# Side-chain requirements of a minibinder against a pectinesterase inhibitor domain

The target was a pectinesterase inhibitor domain-containing protein from *Rubroshorea leprosula*. Its site was a mostly helical surface, bordered by a loop, where acidic side chains lay among small polar and hydrophobic ones.

Target sequence: MASCPSFSVVFLATASLLLTGHATARNLEESYDLCQNADFKDLCRNTIQGTNDPNAAVEMSINKLITKTENVKKVDERVSKQPKMSACSSNYDSAINNLKKALESVKQKDKQALMTALSHVVEDYSTCDDMVADGPLKSPLGSSNQDMIQMVSNILALATMIKF

Starting minibinder, 65 residues: MSTEELVESILEEMEELKKKKTPYARKRRRALLKALGRLLEANEDEFEMIVFDEGDDVEVIVRKR

The two are predicted to dock like this:
Amino acid sequence: MASCPSFSVVFLATASLLLTGHATARNLEESYDLCQNADFKDLCRNTIQGTNDPNAAVEMSINKLITKTENVKKVDERVSKQPKMSACSSNYDSAINNLKKALESVKQKDKQALMTALSHVVEDYSTCDDMVADGPLKSPLGSSNQDMIQMVSNILALATMIKF
Amino acid sequence: MSTEELVESILEEMEELKKKKTPYARKRRRALLKALGRLLEANEDEFEMIVFDEGDDVEVIVRKR
């Protein structure tokens, strides 16, 4: 019959190895997960499509957000019935310009400029959302503004993964 | 817009969102807080940020160094 001391030692060693194995596997997955600090992890993963290079992930996400902002600007123009003088035209133009500055900042390895530009984009979308919140444009623009705020919030988190 | 002007604009927007008292406004205020935090980390020689958690609301003080 196995003695209790010998069996207990084997059991503790086995449990320790299992816990270490689970923690190690989870830590490795978190280390390779560029979206680990993102507030909207599913959106982040769908946006970066499995890339493991944080520079590429940020640039890809910025380009997708530029395209989305351009499309939402067209929606704004259509529902406002006043092209180029829509409710949020200047906010969306400012967001697109700051997203382009963010792309350039990644290439120039300028952390301060990158974070400033991305933070400005959050404010651009937030200001638009405030302007439309109590009016007839809340329904057509509000969901899109939320999506774009979530996207740029994820880009800010991805940017922390870049080595400057 | 200068970094200081942007910080002031974000803080003003956060105060307006605090007044609304809705789950959506709190979510958007939190997004602005995170953007502000990352902006100030990149400018830590110029600014200090102090964050207070008060239940559902987060309060922020920003000071120039």

The binder's first helix lay along target His120, Glu123 and Ser126, while its second stretched from target Asp129 to Gln112. Each variant made one replacement in the running best and was compared with it. All structures and outcomes described here were computed, and binding was never measured.

## 1. Lys27 to Glu

Replacing Lys27 with Glu in the second helix was predicted to improve binding. The lysine had only grazed target Gln150, whereas the glutamate formed hydrogen bonds with both Gln146 and Gln150. Glutamine amides are good donors to a carboxylate, although removing the positive charge may have mattered as much. Glu27 was carried forward.

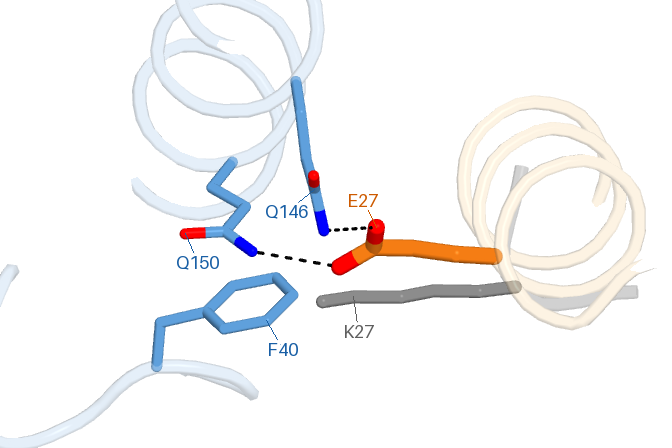
Lys27 to Glu, with the old side chain in gray, the new one in orange, and target Phe40, Gln146 and Gln150 in blue. Throughout, dashed lines are the polar contacts of just the one model drawn; some don't hold up in repeat predictions, and the text doesn't count them.

## 2. Tyr24 to Arg

The modelled interface improved when Tyr24, in the second helix, became Arg. The tyrosine had hydrogen-bonded to target Asp129 and rested against it and Gln146. Arginine instead made a salt bridge with Asp129 and a hydrogen bond to the backbone of target Gly142, plausibly a better match for this acidic spot. The replacement was kept.

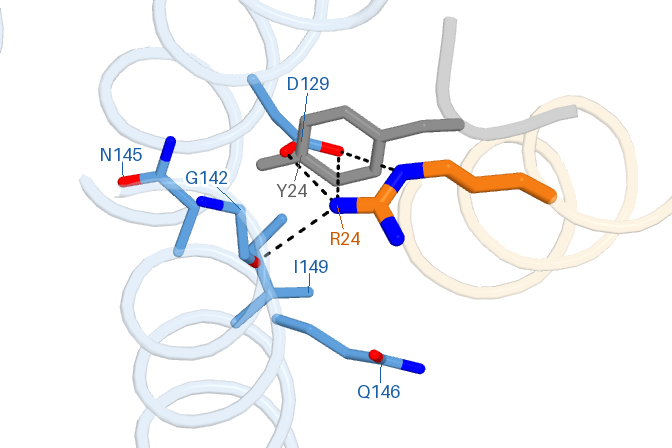
Tyr24 to Arg, with target Asp129, Gly142 and Gln146.

## 3. Ala31 to Leu

Changing Ala31 to Leu was predicted to stabilize the complex. From the middle of the second helix, alanine had scarcely reached target Val122, Ile149 and Ser153. Leucine extended to Asp39 and Phe40 in the target's loop, probably burying more nonpolar surface, and joined the running best.

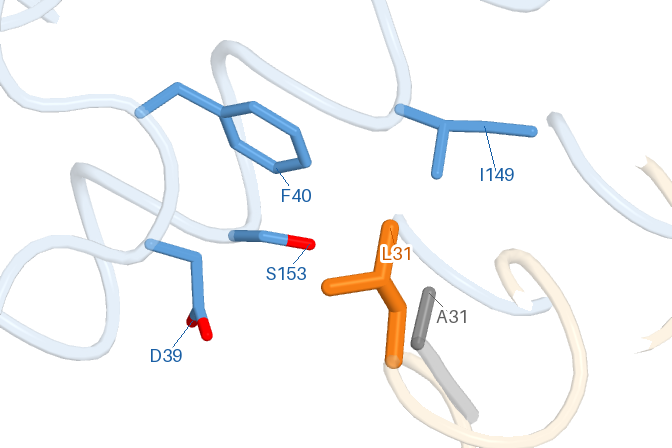
Ala31 to Leu, with target Asp39, Phe40, Ile149 and Ser153.

## 4. Lys20 to Arg

Exchanging Lys20 for Arg in a binder loop left predicted binding about the same. Both residues formed a salt bridge with target Asp130, so either cation seemed adequate. Lys20 stayed.

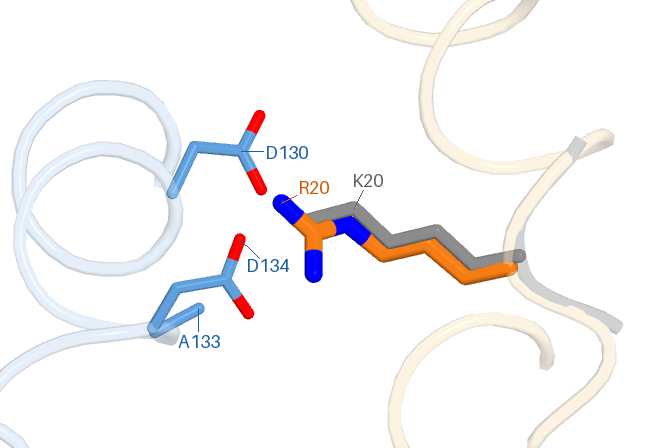
Lys20 to Arg, with target Asp130, Ala133 and Asp134.

## 5. Arg28 to Met

Replacing Arg28 with Met was predicted to destabilize the complex severely. This second-helix arginine had made salt bridges with target Asp129 and Asp130, hydrogen-bonded to the side chain and backbone of Ser126, and leaned against Ile149. The variant could not be placed reliably on the target, so its contacts were unknown. Methionine offers length without charge or hydrogen-bond donors, which suggests that the polar network was important. Arg28 was retained.

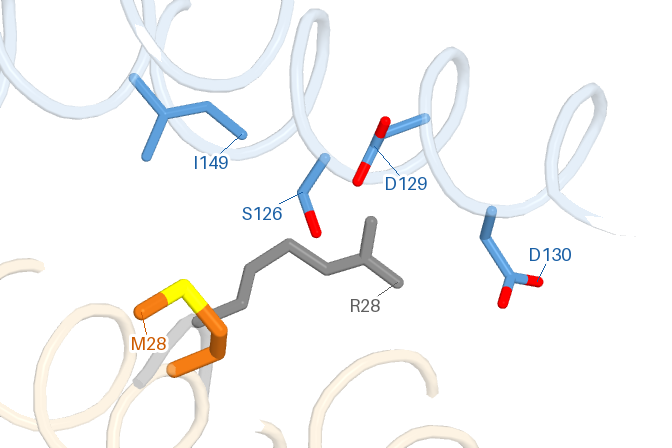
Arg28 to Met, with the variant laid onto the earlier design's pose beside target Ser126, Asp129, Asp130 and Ile149.

## 6. Leu6 to Lys

The modelled interface deteriorated sharply when Leu6, in the first helix, became Lys. Leucine had lain against target Ser119, His120 and Glu123. Lysine gained a hydrogen bond to His120 and a salt bridge with Glu123, but binder Ile10 lost contact with Glu123, and binder Arg28 lost a hydrogen bond to target Ser126. The new bonds may not have repaid those losses and the cost of partly burying a charge. The variant was discarded.

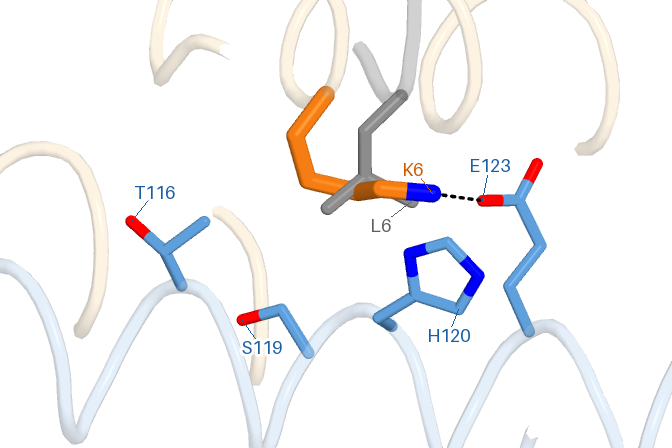
Leu6 to Lys, with target Thr116, Ser119, His120 and Glu123.

## 7. Glu13 to Lys

Changing Glu13 to Lys in the first helix had little predicted effect on binding. Glutamate had hydrogen-bonded to target Ser126 while sitting near the like charges of Glu123 and Asp130. Lysine formed salt bridges with both and a hydrogen bond to Thr127. However, binder Glu16 now lay near target Asp130, and binder Leu32 lost contact with Ser126, possibly offsetting the gain. Glu13 remained.

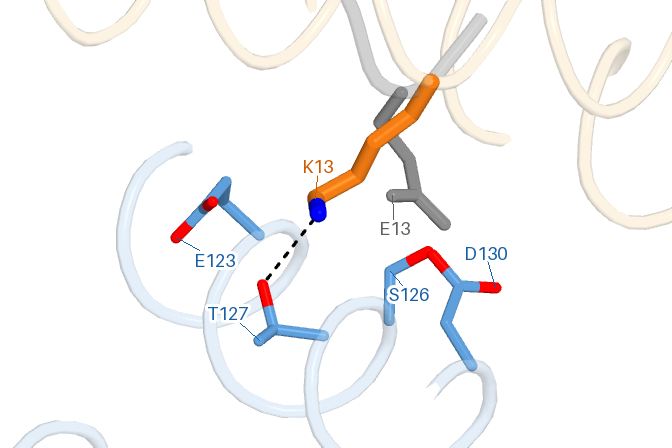
Glu13 to Lys, with target Glu123, Ser126, Thr127 and Asp130.

## 8. Arg38 to Asn

Replacing Arg38 with Asn, late in the second helix, was predicted to impair binding. Arginine had reached target Leu156 and Thr160, whereas the shorter asparagine met Met115. Binder Arg28 also lost its salt bridge with target Asp130, and binder Leu31 traded target Phe40 for Val122 and Ser153. The long side chain apparently helped seat the helix, and it was kept.

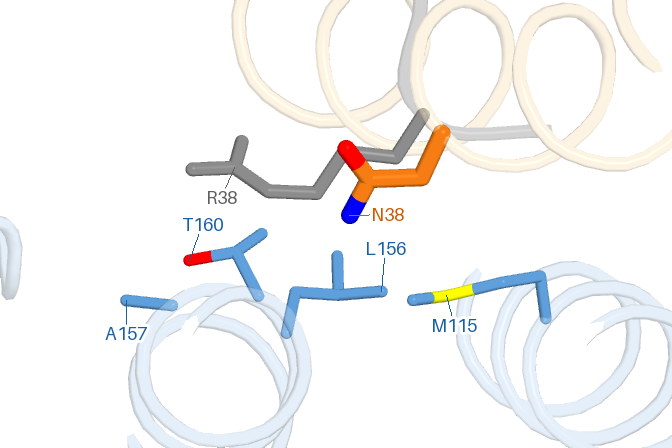
Arg38 to Asn, with target Met115, Leu156, Ala157 and Thr160.

## 9. Leu39 to Asn

With Leu39 changed to Asn in the second helix, the modelled interface held steady. Leucine had rested on target Thr116 and Ser119. Asparagine hydrogen-bonded to both and to the backbone of Met115, so this hydroxyl-bearing patch seemed to accept polar bonds in place of nonpolar contact. The running best kept Leu39.

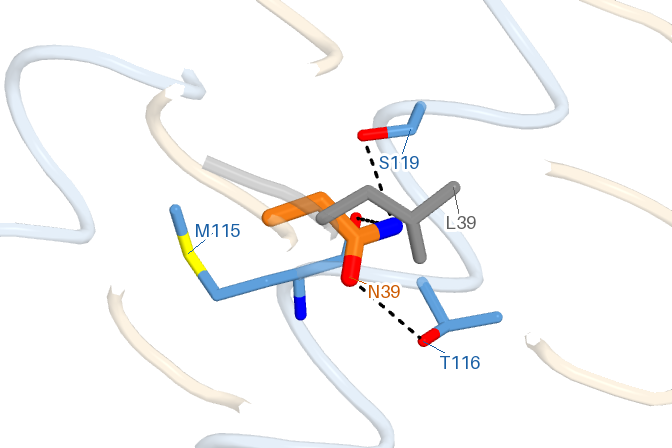
Leu39 to Asn, with target Met115, Thr116 and Ser119.

## 10. Glu27 to Arg

Converting Glu27 to Arg was predicted to impair binding greatly. Glutamate had been hydrogen-bonded to target Gln146, but no dependable arrangement of the complex emerged with arginine. Since lysine had also fared worse than glutamate, a long cationic side chain appeared unsuitable here. Glu27 stayed.

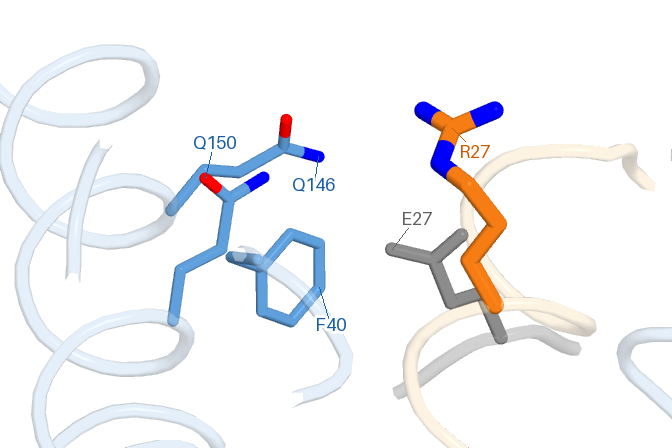
Glu27 to Arg, with target Phe40, Gln146 and Gln150.

## 11. Leu6 to Pro

Replacing Leu6 with Pro was predicted to destabilize the complex. Proline still touched target Ser119 and His120, and met Thr116 in place of Glu123. Binder Ser9 lost its hydrogen bond to Glu123, and binder Leu32 parted from target Val122 and Ser126. Lacking a backbone amide hydrogen, proline may have disturbed the first helix. It was not adopted.

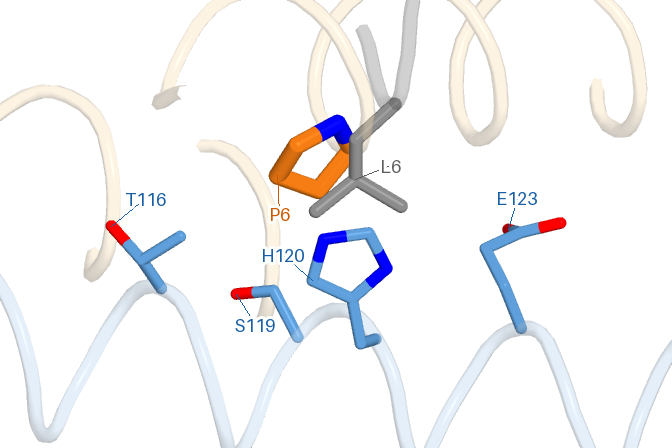
Leu6 to Pro, with target Thr116, Ser119, His120 and Glu123.

## 12. Ile10 to Tyr

The modelled interface improved when Ile10, in the first helix, became Tyr. Isoleucine had contacted only target Glu123. Tyrosine spread across Ser119, Val122 and Glu123 and hydrogen-bonded to the backbone of Ser119. Its broad ring and hydroxyl probably outweighed the loss of binder Leu32's contacts with target Val122 and Ser126. This variant became the running best.

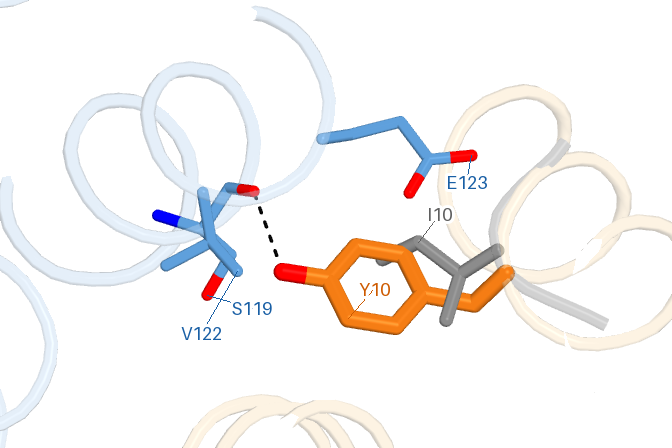
Ile10 to Tyr, with target Ser119, Val122 and Glu123.

## 13. Glu27 to Gln

Predicted binding hardly changed when Glu27 became Gln. In the running best, glutamate now merely brushed target Phe40, and glutamine made similarly faint contact with Phe40, Gln146 and Gln150. Avoiding a positive charge therefore seemed more important here than supplying a negative one. Glu27 was retained.

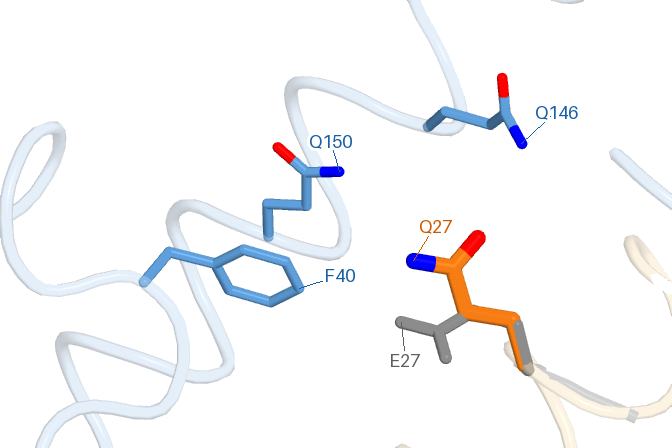
Glu27 to Gln, with target Phe40, Gln146 and Gln150.

## 14. Glu13 to Lys in the presence of Tyr10

Changing Glu13 to Lys again left the predicted stability of the complex much as it was. Lysine exchanged the hydrogen bond to target Ser126 for one to Thr127 and formed a salt bridge with Asp130. The contacts did not explain why better charge pairing brought no benefit. Glu13 remained.

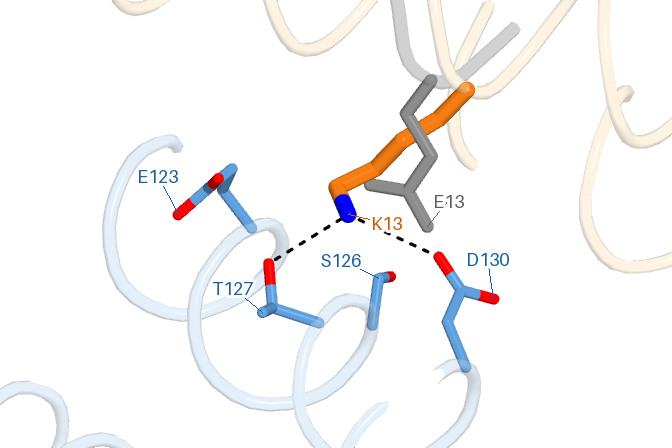
Glu13 to Lys, with target Glu123, Ser126, Thr127 and Asp130.

## 15. Arg24 to Phe

Replacing Arg24 with Phe was predicted neither to improve nor to impair binding. The salt bridge with target Asp129 and the hydrogen bonds to Gly142 and Gln146 gave way to contact with Gly135 and Pro136. The ring may have found a comparable nonpolar resting place, so charge alone could not account for arginine's earlier advantage over tyrosine. Arg24 was kept.

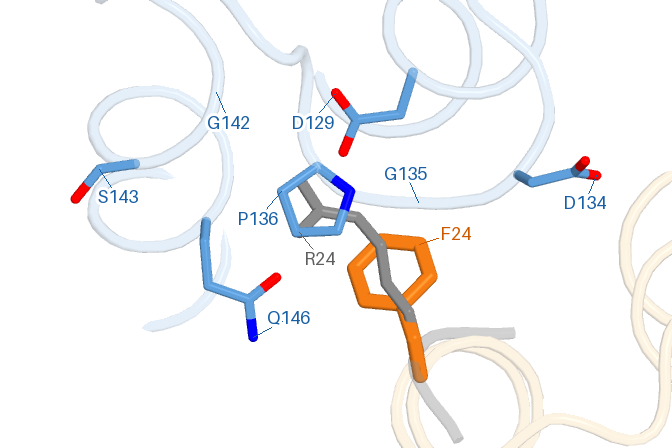
Arg24 to Phe, with target Asp129, Gly135, Pro136, Gly142 and Gln146.

## 16. Leu39 to Val

The modelled interface deteriorated when Leu39 became Val. Valine kept contact with target Ser119 but lost Thr116. Leucine and asparagine had each engaged both, which suggests that reach mattered more than hydrophobicity. Leu39 stayed.

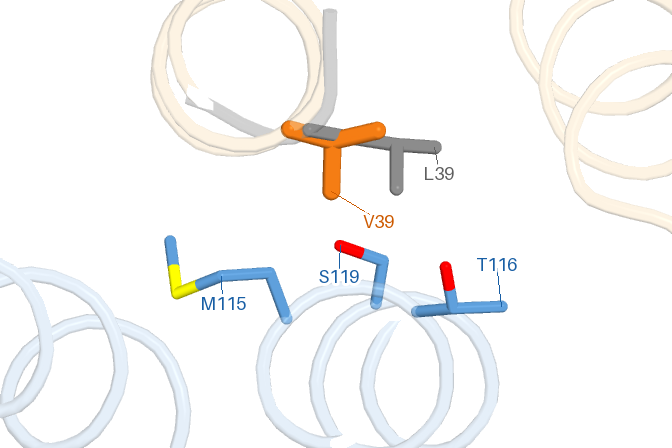
Leu39 to Val, with target Met115, Thr116 and Ser119.

## 17. Arg38 to Ala

Changing Arg38 to Ala was predicted to destabilize the complex strongly. By now the arginine lay along target Leu156, Ala157 and Thr160, formed a salt bridge with Asp39 and hydrogen-bonded to the backbone of Asn37. Alanine touched only Met115, while binder Arg24 lost its hydrogen bonds to target Gly142 and Gln146. As with asparagine, shortening this side chain appeared to unsettle distant parts of the helix. Arg38 was retained.

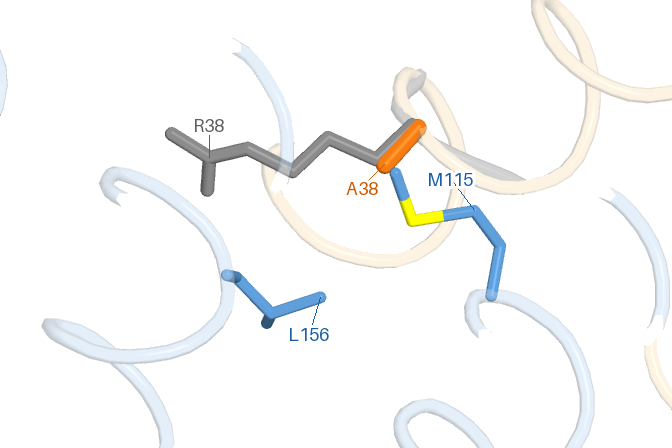
Arg38 to Ala, with the old binder laid onto the new pose beside target Met115 and Leu156.

## The resulting design and the target's preferences

The best design overall was variant 12, which combined Lys27 to Glu, Tyr24 to Arg, Ala31 to Leu and Ile10 to Tyr. It was predicted to bind far better than the starting design, and its interface was modelled with confidence.

Final sequence: MSTEELVESYLEEMEELKKKKTPRARERRRLLLKALGRLLEANEDEFEMIVFDEGDDVEVIVRKR

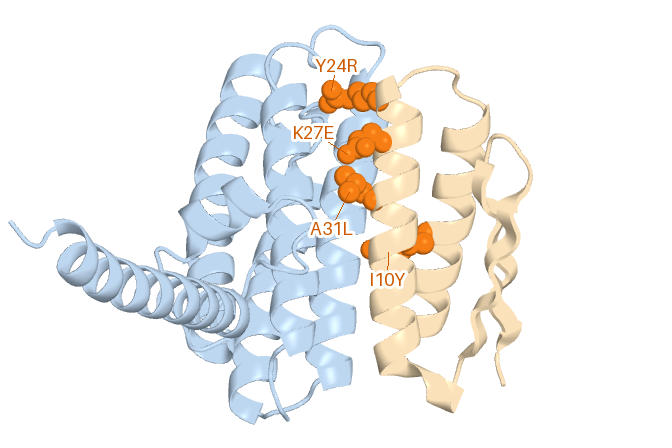
The whole final complex, with the target in pale blue, the binder in pale orange, and side chains that differ from the start as orange spheres.

The predictions favored a binder anchored by two arginines on its second helix: Arg28 against target Asp129 and Ile149, and Arg38 spanning the target's Asp39 loop and the surface around Leu156. Each paired a charged tip with a long stem able to cover nonpolar surface. Further support came from binder Leu6 against target His120, binder Tyr10 over target Ser119 and Val122, and binder Leu31 against target Phe40.

Other binder positions allowed a choice: Glu or Gln at 27, Arg or Phe at 24, Leu or Asn at 39, Lys or Arg at 20, and Glu or Lys at 13. The predictions disfavored methionine at 28, shorter side chains at 38, lysine or proline at 6, valine at 39 and positive charge at 27. Although the site was acidic, an added salt bridge did not by itself ensure a better modelled interface.